The target was RimI, the bacterial ribosomal protein S18 acetylase.

Target sequence: MEIRIATNDDIEYMMSSRLEMLKEVNSLDPDYQYSQSFVENSRSFFLDGQQTTVLALDGDRIAGCATMCYITLMPTFSHPTGKRAHLMNVYTAKDYRRQGIGMKMVSMLIDEAWNKGATEISLDATEDGRALYAKCGFTYSNECMVLVK

Starting minibinder: SNKKLDDAVEFLVDLLVLVAGNNPELRKKFIDKLENDPKFRKKIIKMMEDAGIKVTDEELDEAVEEFKEDVKDPRFQETMKNFPPNEPFLGLLQ

This is the structural model for those sequences.
Amino acid sequence: MEIRIATNDDIEYMMSSRLEMLKEVNSLDPDYQYSQSFVENSRSFFLDGQQTTVLALDGDRIAGCATMCYITLMPTFSHPTGKRAHLMNVYTAKDYRRQGIGMKMVSMLIDEAWNKGATEISLDATEDGRALYAKCGFTYSNECMVLVK
Amino acid sequence: SNKKLDDAVEFLVDLLVLVAGNNPELRKKFIDKLENDPKFRKKIIKMMEDAGIKVTDEELDEAVEEFKEDVKDPRFQETMKNFPPNEPFLGLLQ
């Protein structure tokens, strides 16, 4: 088992893991066809976006992934660097659960985000991910408001 | 399998990785407290509840027995190999 930061040479692993996870999370048909623009946008994000992705690989088999996205916002007194991060794309395959893989991937990304100068990490907790994130010290915030198009 | 039991065992595995990492003495201390320290057990049950996993003491006992077997798994040992203890959580093992 290798757990490491991905490079652009891992693009097919990152895309495969992302698209398969999205089918599972959204209960999509195995034969679901993503739009060309969605696939292209996702690929461009992995290749050129402000992100770090960690892959867990058992030979050629994808055991898990996680992605940290980096955000620049207006500096504040609480966040003087203006740098924040958003954790997403967290997935551990069923056959690889109860081995600490999810925790290791997320911990690696948290360290990477702090090292890059982020002062806050956010995420959108799924029910299945809630226990993992709570153990890392994430807490709910009641101040977030969203407007959806 | 029992989803609640699986979730509880995964919680314990993940917490052990975080707190003890690749340190066998901290791993032993975690297990000893989980079996023998009522205050520690109460903290763990509360942490699980806050994470959406509601267990009784008896259900925790069941999860602990499975957890102890999972810790012996060579795949678990490989995962922990290069993972140091997390300093903010060492206080849990006071």

All structures and outcomes described here were predicted by a model, and none was tested experimentally.

Trial 1 changed the binder's Asp6 to Glu in helix 1 and Ala51 to Ile in helix 3. The model suggested that these substitutions hindered recognition of the target. One lengthened an acidic side chain and the other added hydrophobic bulk, but neither the starting binder nor the variant could be placed reliably, so contacts offered no explanation. The starting sequence remained the working design.

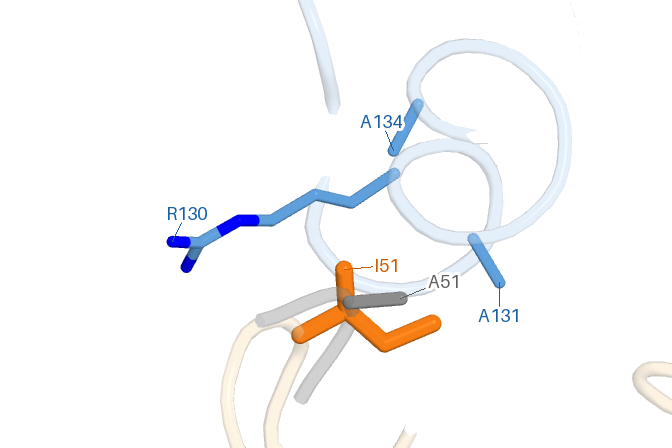
Ala51 to Ile with target Arg130, Ala131 and Ala134, showing the old side chain in gray, the new one in orange and the target's residues in blue. Each close-up shows one of several predicted models, with close polar atoms joined by dashes; a bond that most other predictions lack is treated as absent in the text.

Trial 2 changed Val17 to Pro in helix 1 and Phe83 to Asp in a loop. The computed verdict was that the pair mattered little. Proline tends to disrupt a helix, and aspartate puts a charge in place of an aromatic ring, but with both binding modes uncertain, the tie said little about either position. Neither substitution was kept.

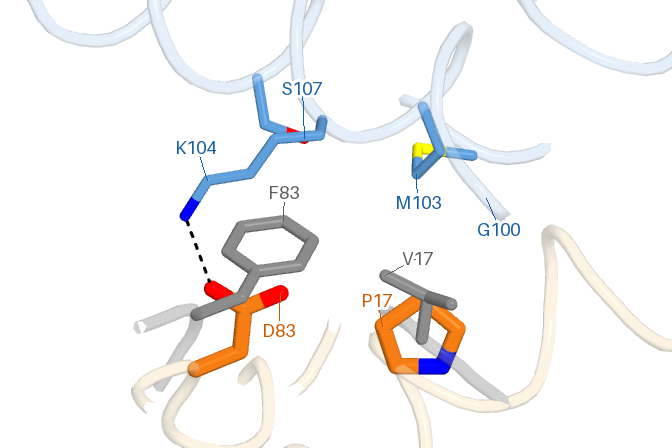
Phe83 to Asp and Val17 to Pro, with target Gly100, Met103, Lys104 and Ser107.

In trial 3, when Asp14 to Phe in helix 1 and Arg75 to Tyr in helix 5 were introduced, predicted binding declined. Both exchanged a charge for an aromatic ring. There was still no dependable interface to interpret, and the working design stayed as it was.

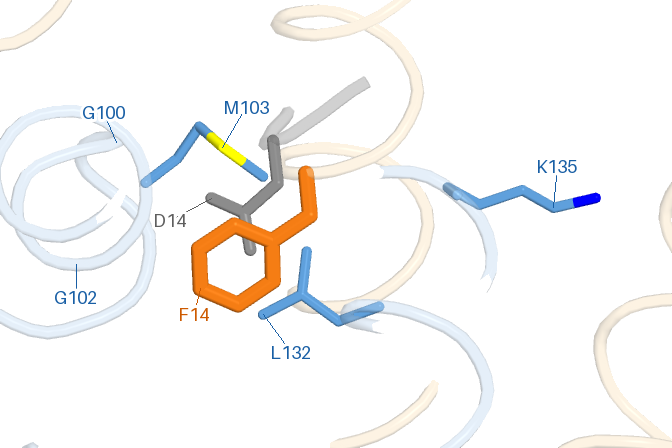
Asp14 to Phe, with target Gly100, Gly102, Met103, Leu132 and Lys135.

Trial 4 set Met47 to Asp in helix 3 and Arg75 to Pro in helix 5 against the working design, and the predicted advantage went to the variant. The binder now took up a defined position on the target. Its Asp47 made no consistent contact, and Pro75 only grazed target Gln99, so the benefit may have been indirect, perhaps through proline restricting the local backbone. The two effects could not be separated, and both substitutions were carried forward.

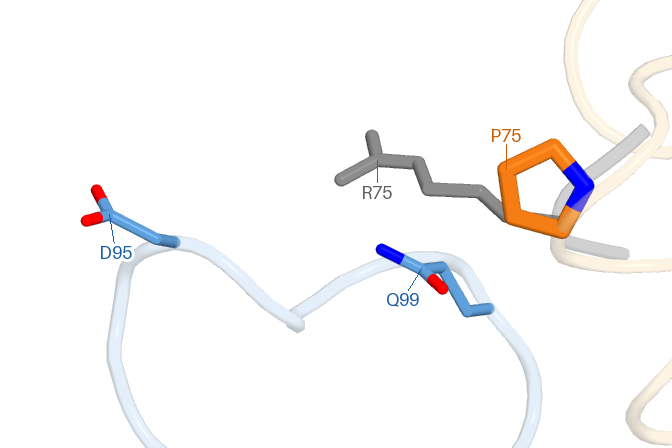
Arg75 to Pro, with target Asp95 and Gln99.

Engineered into the working design in trial 5, Val13 to Phe in helix 1 and Phe76 to Ile in helix 5 greatly loosened predicted binding. The binder's Val13 had rested against target Arg98 and Gln99, and its Phe76 against the same glutamine. The variant could no longer be placed with confidence. A ring at position 13 may have crowded this target loop, or isoleucine may have been a poor replacement for the flat face of Phe76. Both were discarded.

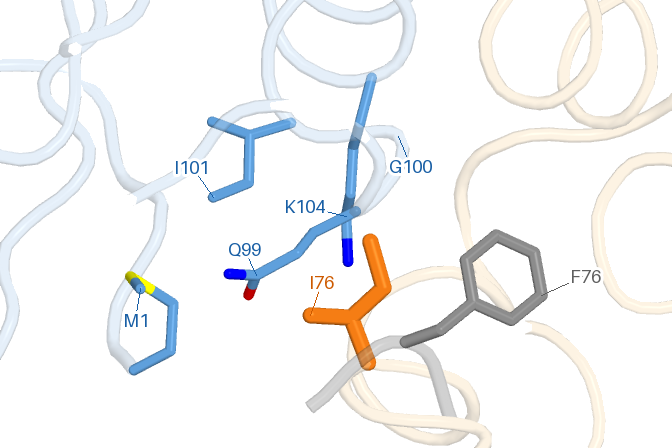
Phe76 to Ile, overlaid on the earlier design's pose, with target Met1, Gln99, Gly100, Ile101 and Lys104.

Trial 6 changed Glu10 to Trp and Leu15 to Tyr, both in helix 1. The model suggested that recognition was essentially unaffected. Glu10 had lain against target Arg97, and tryptophan reached Arg98 as well; Leu15 had touched target Lys135, and tyrosine added Leu132. The binder's Thr79 also gained contact with target Gly100 and a hydrogen bond to the backbone of target Gln99. Touching more of the target was thus not enough to improve the design, and the pair was left out.

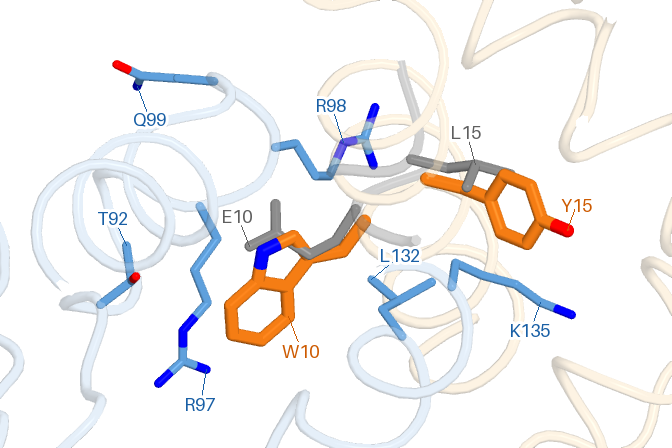
Glu10 to Trp and Leu15 to Tyr, with target Thr92, Arg97, Arg98, Gln99, Leu132 and Lys135.

Trial 7 changed Lys43 to Gln in helix 3 and Asp70 to Tyr in helix 4. The computed verdict was strongly detrimental. Lys43 had no regular partner on the target, whereas Asp70 had formed a salt bridge with target Arg98, and the variant had no settled binding mode. Tyrosine cannot supply the negative charge that complements arginine, making the lost bridge the likelier cause, though it was not tested alone. The working design was retained.

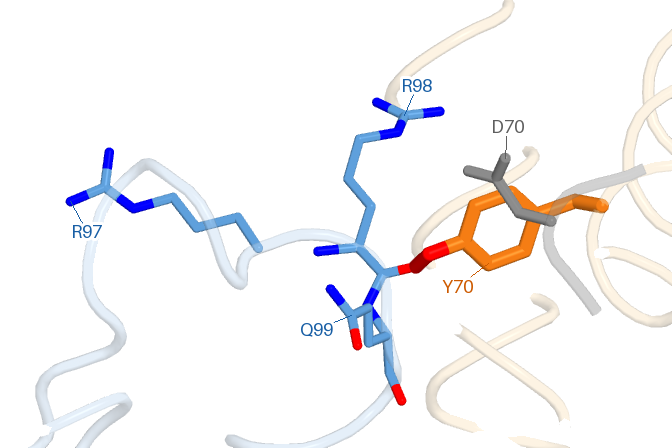
Asp70 to Tyr, with target Arg97, Arg98 and Gln99.

In trial 8, when Thr79 to Lys in helix 5 and Leu92 to Pro in helix 6 were introduced, modelled binding declined. Thr79 had packed against target Ile101 while its backbone hydrogen-bonded to target Lys104; Leu92 had made no lasting contact. The variant's position became uncertain. A new positive charge near the target lysine may have been repelled, or proline may have disturbed helix 6. Neither was kept.

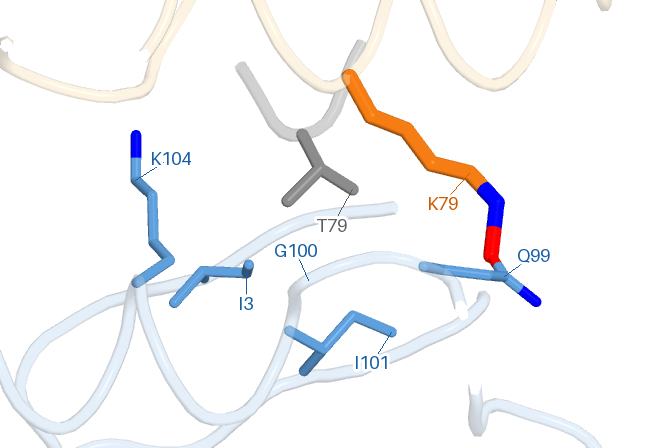
Thr79 to Lys, with target Ile3, Gln99, Gly100, Ile101 and Lys104.

Trial 9 compared Leu60 to Phe in helix 4 and Pro88 to Lys in helix 6 with the working design, and the predicted advantage lay with the variant. Neither position touched the target consistently before or after, so contacts did not explain the gain. An effect on the binder's own fold was one possibility. Both substitutions joined the working design.

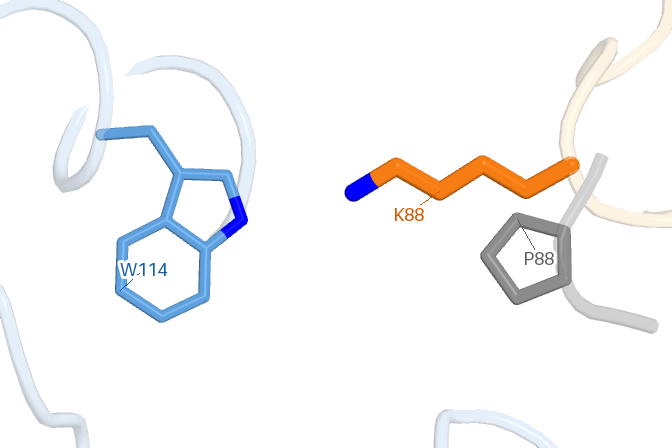
Pro88 to Lys, with target Trp114.

Built into helix 5 in trial 10, Phe76 to Ser and Glu78 to Tyr sharply loosened predicted binding. Phe76 had leaned on target Gln99, while Glu78 had touched target Met1 and hydrogen-bonded to its backbone. No reliable complex emerged for the variant. Serine removed most of the packing surface at position 76, and tyrosine put a bulky ring at 78; either might have unsettled the helix. The pair was dropped.

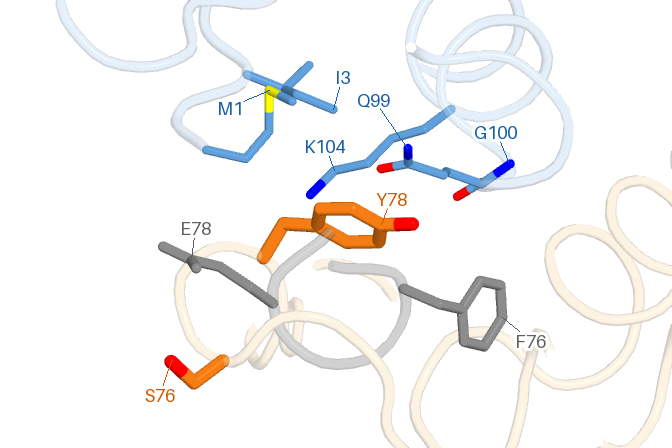
Glu78 to Tyr and Phe76 to Ser, overlaid on the earlier design's pose, with target Met1, Ile3, Gln99, Gly100 and Lys104.

Trial 11 changed Val9 to Ile in helix 1 and Glu78 to Val in helix 5. The model suggested that they severely hindered recognition. Val9 had sat against target Arg98 and Glu78 against target Met1, but the variant had no clear placement. Even an extra carbon at position 9 might have crowded the arginine. Alternatively, valine at 78, which favors helices less and has no hydrogen-bonding side chain, might have been responsible. Neither went forward.

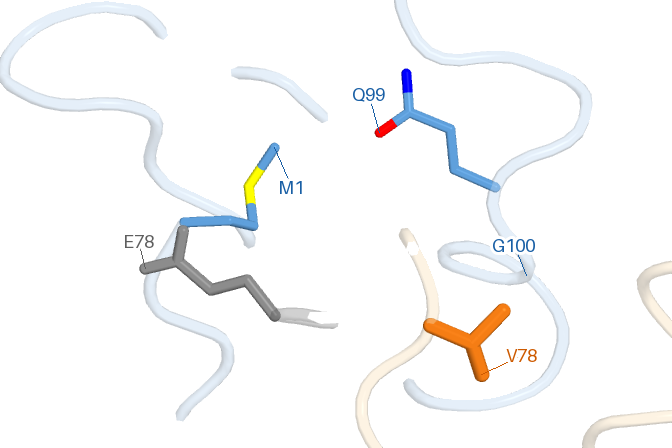
Glu78 to Val, overlaid on the earlier design's pose, with target Met1, Gln99 and Gly100.

Trial 12 combined Asp14 to Phe in helix 1 with Glu66 to Tyr in helix 4. The model judged the variant detrimental. Asp14 had contacted target Met103 and Lys135; phenylalanine kept Met103 and traded the lysine for target Leu132 and Cys136. Glu66 had formed a salt bridge with target Arg98, which tyrosine only brushed.

Other contacts shifted too. The binder's Glu10 gained packing and a hydrogen bond to the backbone at target Arg98, and its Phe11 moved from target Lys135 to Leu132. Its Lys3 lost a salt bridge with target Asp128, and its Val13 lost touch with target Gln99. The new hydrophobic contacts may not have repaid the lost charge pairs, and the working design stood.

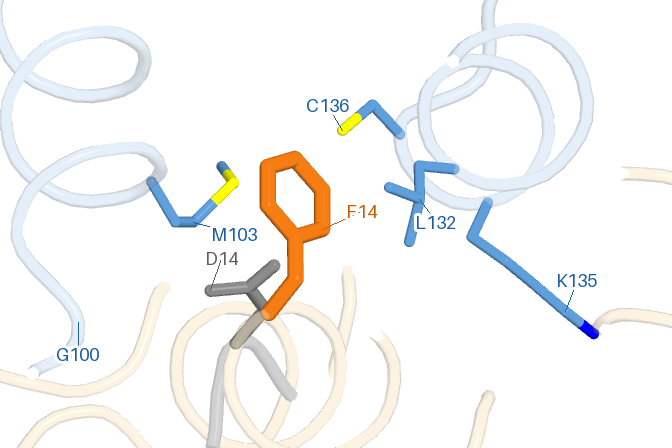
Asp14 to Phe, with target Gly100, Met103, Leu132, Lys135 and Cys136.

In trial 13, when Val17 to Ile in helix 1 and Phe76 to Tyr in helix 5 were introduced, predicted binding fell. Isoleucine kept valine's contact with target Met103 and added target Gly100, but tyrosine only skimmed target Gln99, where phenylalanine had packed. Although both substitutions were conservative, the added hydroxyl may have displaced the ring, or isoleucine may have fitted too tightly. Both were set aside.

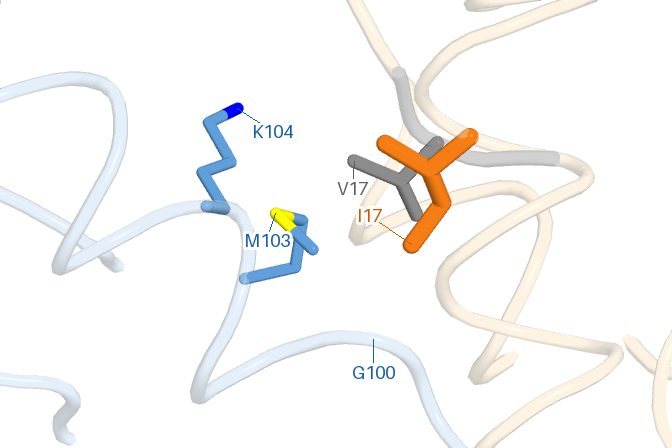
Val17 to Ile, with target Gly100, Met103 and Lys104.

Trial 14 weighed Ala51 to Phe in helix 3 and Glu66 to Trp in helix 4 against the working design, which kept the advantage in predicted binding. Ala51 had touched target Ala131, and phenylalanine extended to target Arg130 and Ala134 as well. Tryptophan, however, replaced the salt bridge to target Arg98 with a glancing contact. As in trial 12, wider packing elsewhere seemed not to compensate for losing the acid at 66. Neither substitution was adopted.

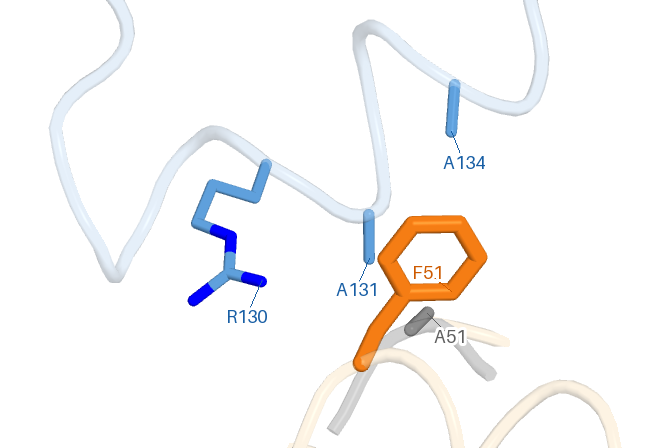
Ala51 to Phe, with target Arg130, Ala131 and Ala134.

Engineered into the working design in trial 15, Val13 to Tyr in helix 1 and Glu78 to Leu in helix 5 greatly loosened modelled binding. A defined complex, with Val13 on target Arg98 and Gln99 and Glu78 on target Met1, gave way to an uncertain one. The result echoed trial 5 in suggesting little room for a ring at 13, although a hydrophobic residue at 78 could also have contributed. The pair was rejected.

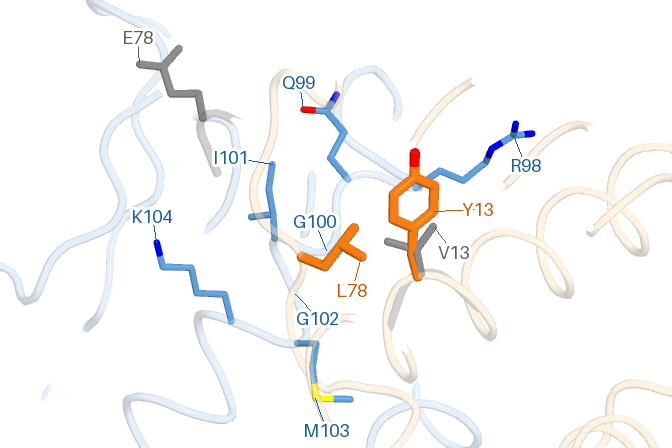
Val13 to Tyr and Glu78 to Leu, overlaid on the earlier design's pose, with target residues Arg98 through Lys104.

Trial 16 changed Pro75 to Lys and Thr79 to Phe, both in helix 5. The model suggested that recognition was badly hindered. Pro75 had lightly touched target Gln99, and Thr79 had engaged target Ile101 and Lys104; the variant could not be positioned reliably. Lysine may have undone a backbone shape set by proline, or phenylalanine may have been too large for threonine's place. The working design was unchanged.

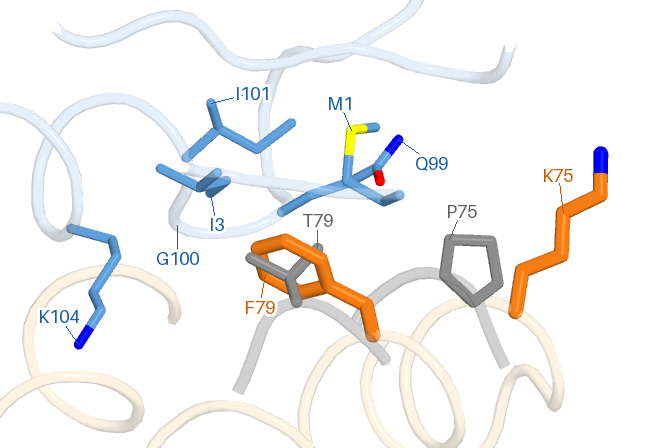
Thr79 to Phe and Pro75 to Lys, with target Met1, Ile3, Gln99, Gly100, Ile101 and Lys104.

Trial 17 changed Asn2 to Ser in the N-terminal loop and Glu78 to Gln in helix 5. The computed verdict was strongly beneficial. Position 2 had no persistent target contact in either form. Gln78 gave up glutamate's hydrogen bond and scarcely reached target Met1. Elsewhere, the binder's Phe83 gained contact with target Met108, while its Lys3 lost the salt bridge to target Asp128 and its Phe76 no longer packed against target Gln99.

Glutamine keeps glutamate's size and polar character without the charge, unlike the tyrosine, valine and leucine tried there. That may have let the neighboring loop settle against the target helix, but the contacts did not fully explain so large a gain, and Ser2 may have shared in it. Both substitutions were kept.

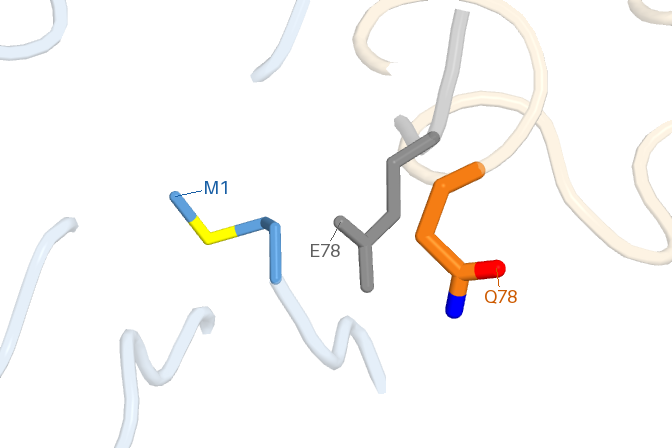
Glu78 to Gln, with target Met1.

The design from trial 17 was the best overall, with far better predicted binding than the start. It carried Asn2 to Ser, Met47 to Asp, Leu60 to Phe, Arg75 to Pro, Glu78 to Gln and Pro88 to Lys.

Final sequence: SSKKLDDAVEFLVDLLVLVAGNNPELRKKFIDKLENDPKFRKKIIKDMEDAGIKVTDEEFDEAVEEFKEDVKDPPFQQTMKNFPPNEKFLGLLQ

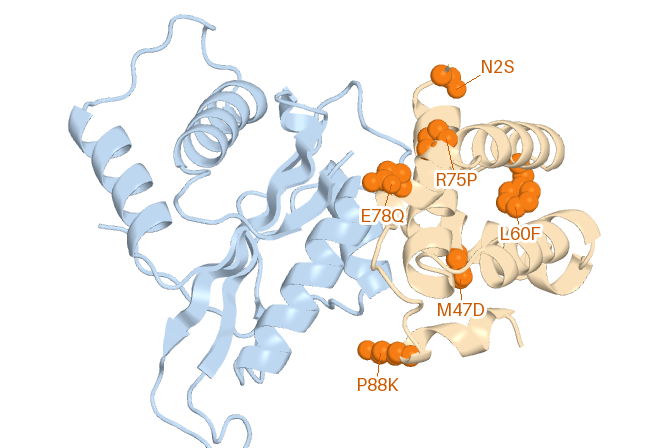
The whole final complex, with the target in pale blue, the binder in pale orange and the side chains that differ from the start as orange spheres.

The predictions favored a binder that surrounded target Arg98 with acidic and compact side chains. In the confidently modelled final complex, the binder's Asp6, Glu66 and Asp70 formed salt bridges with that arginine, Ser1 hydrogen-bonded to it, and Val9 and Val13 packed against it. Along helix 1, the hydrophobic Phe11, Leu15, Val17 and Leu18, together with Asp14, covered the patch around target Met103 and Lys135. Target Lys104 was held by hydrogen bonds to the binder's backbone at Thr79 and Lys81 and by the hydrophobic side chains of Met80 and Phe83, the latter also reaching target Ser107 and Met108.

Around these contacts, the predictions favored proline at binder position 75, phenylalanine at 76, neutral, polar glutamine at 78 and small threonine at 79. They disfavored variants with aromatic rings in place of the acids at 14, 66 or 70, larger side chains at 9, 13 or 79, or hydrophobic residues at 78, although each of these lessons was inferred from paired substitutions. Adding bulk to reach more of the target brought no predicted gain. The favored substitutions lay at the edge of the interface or away from it, and left its central residues in place.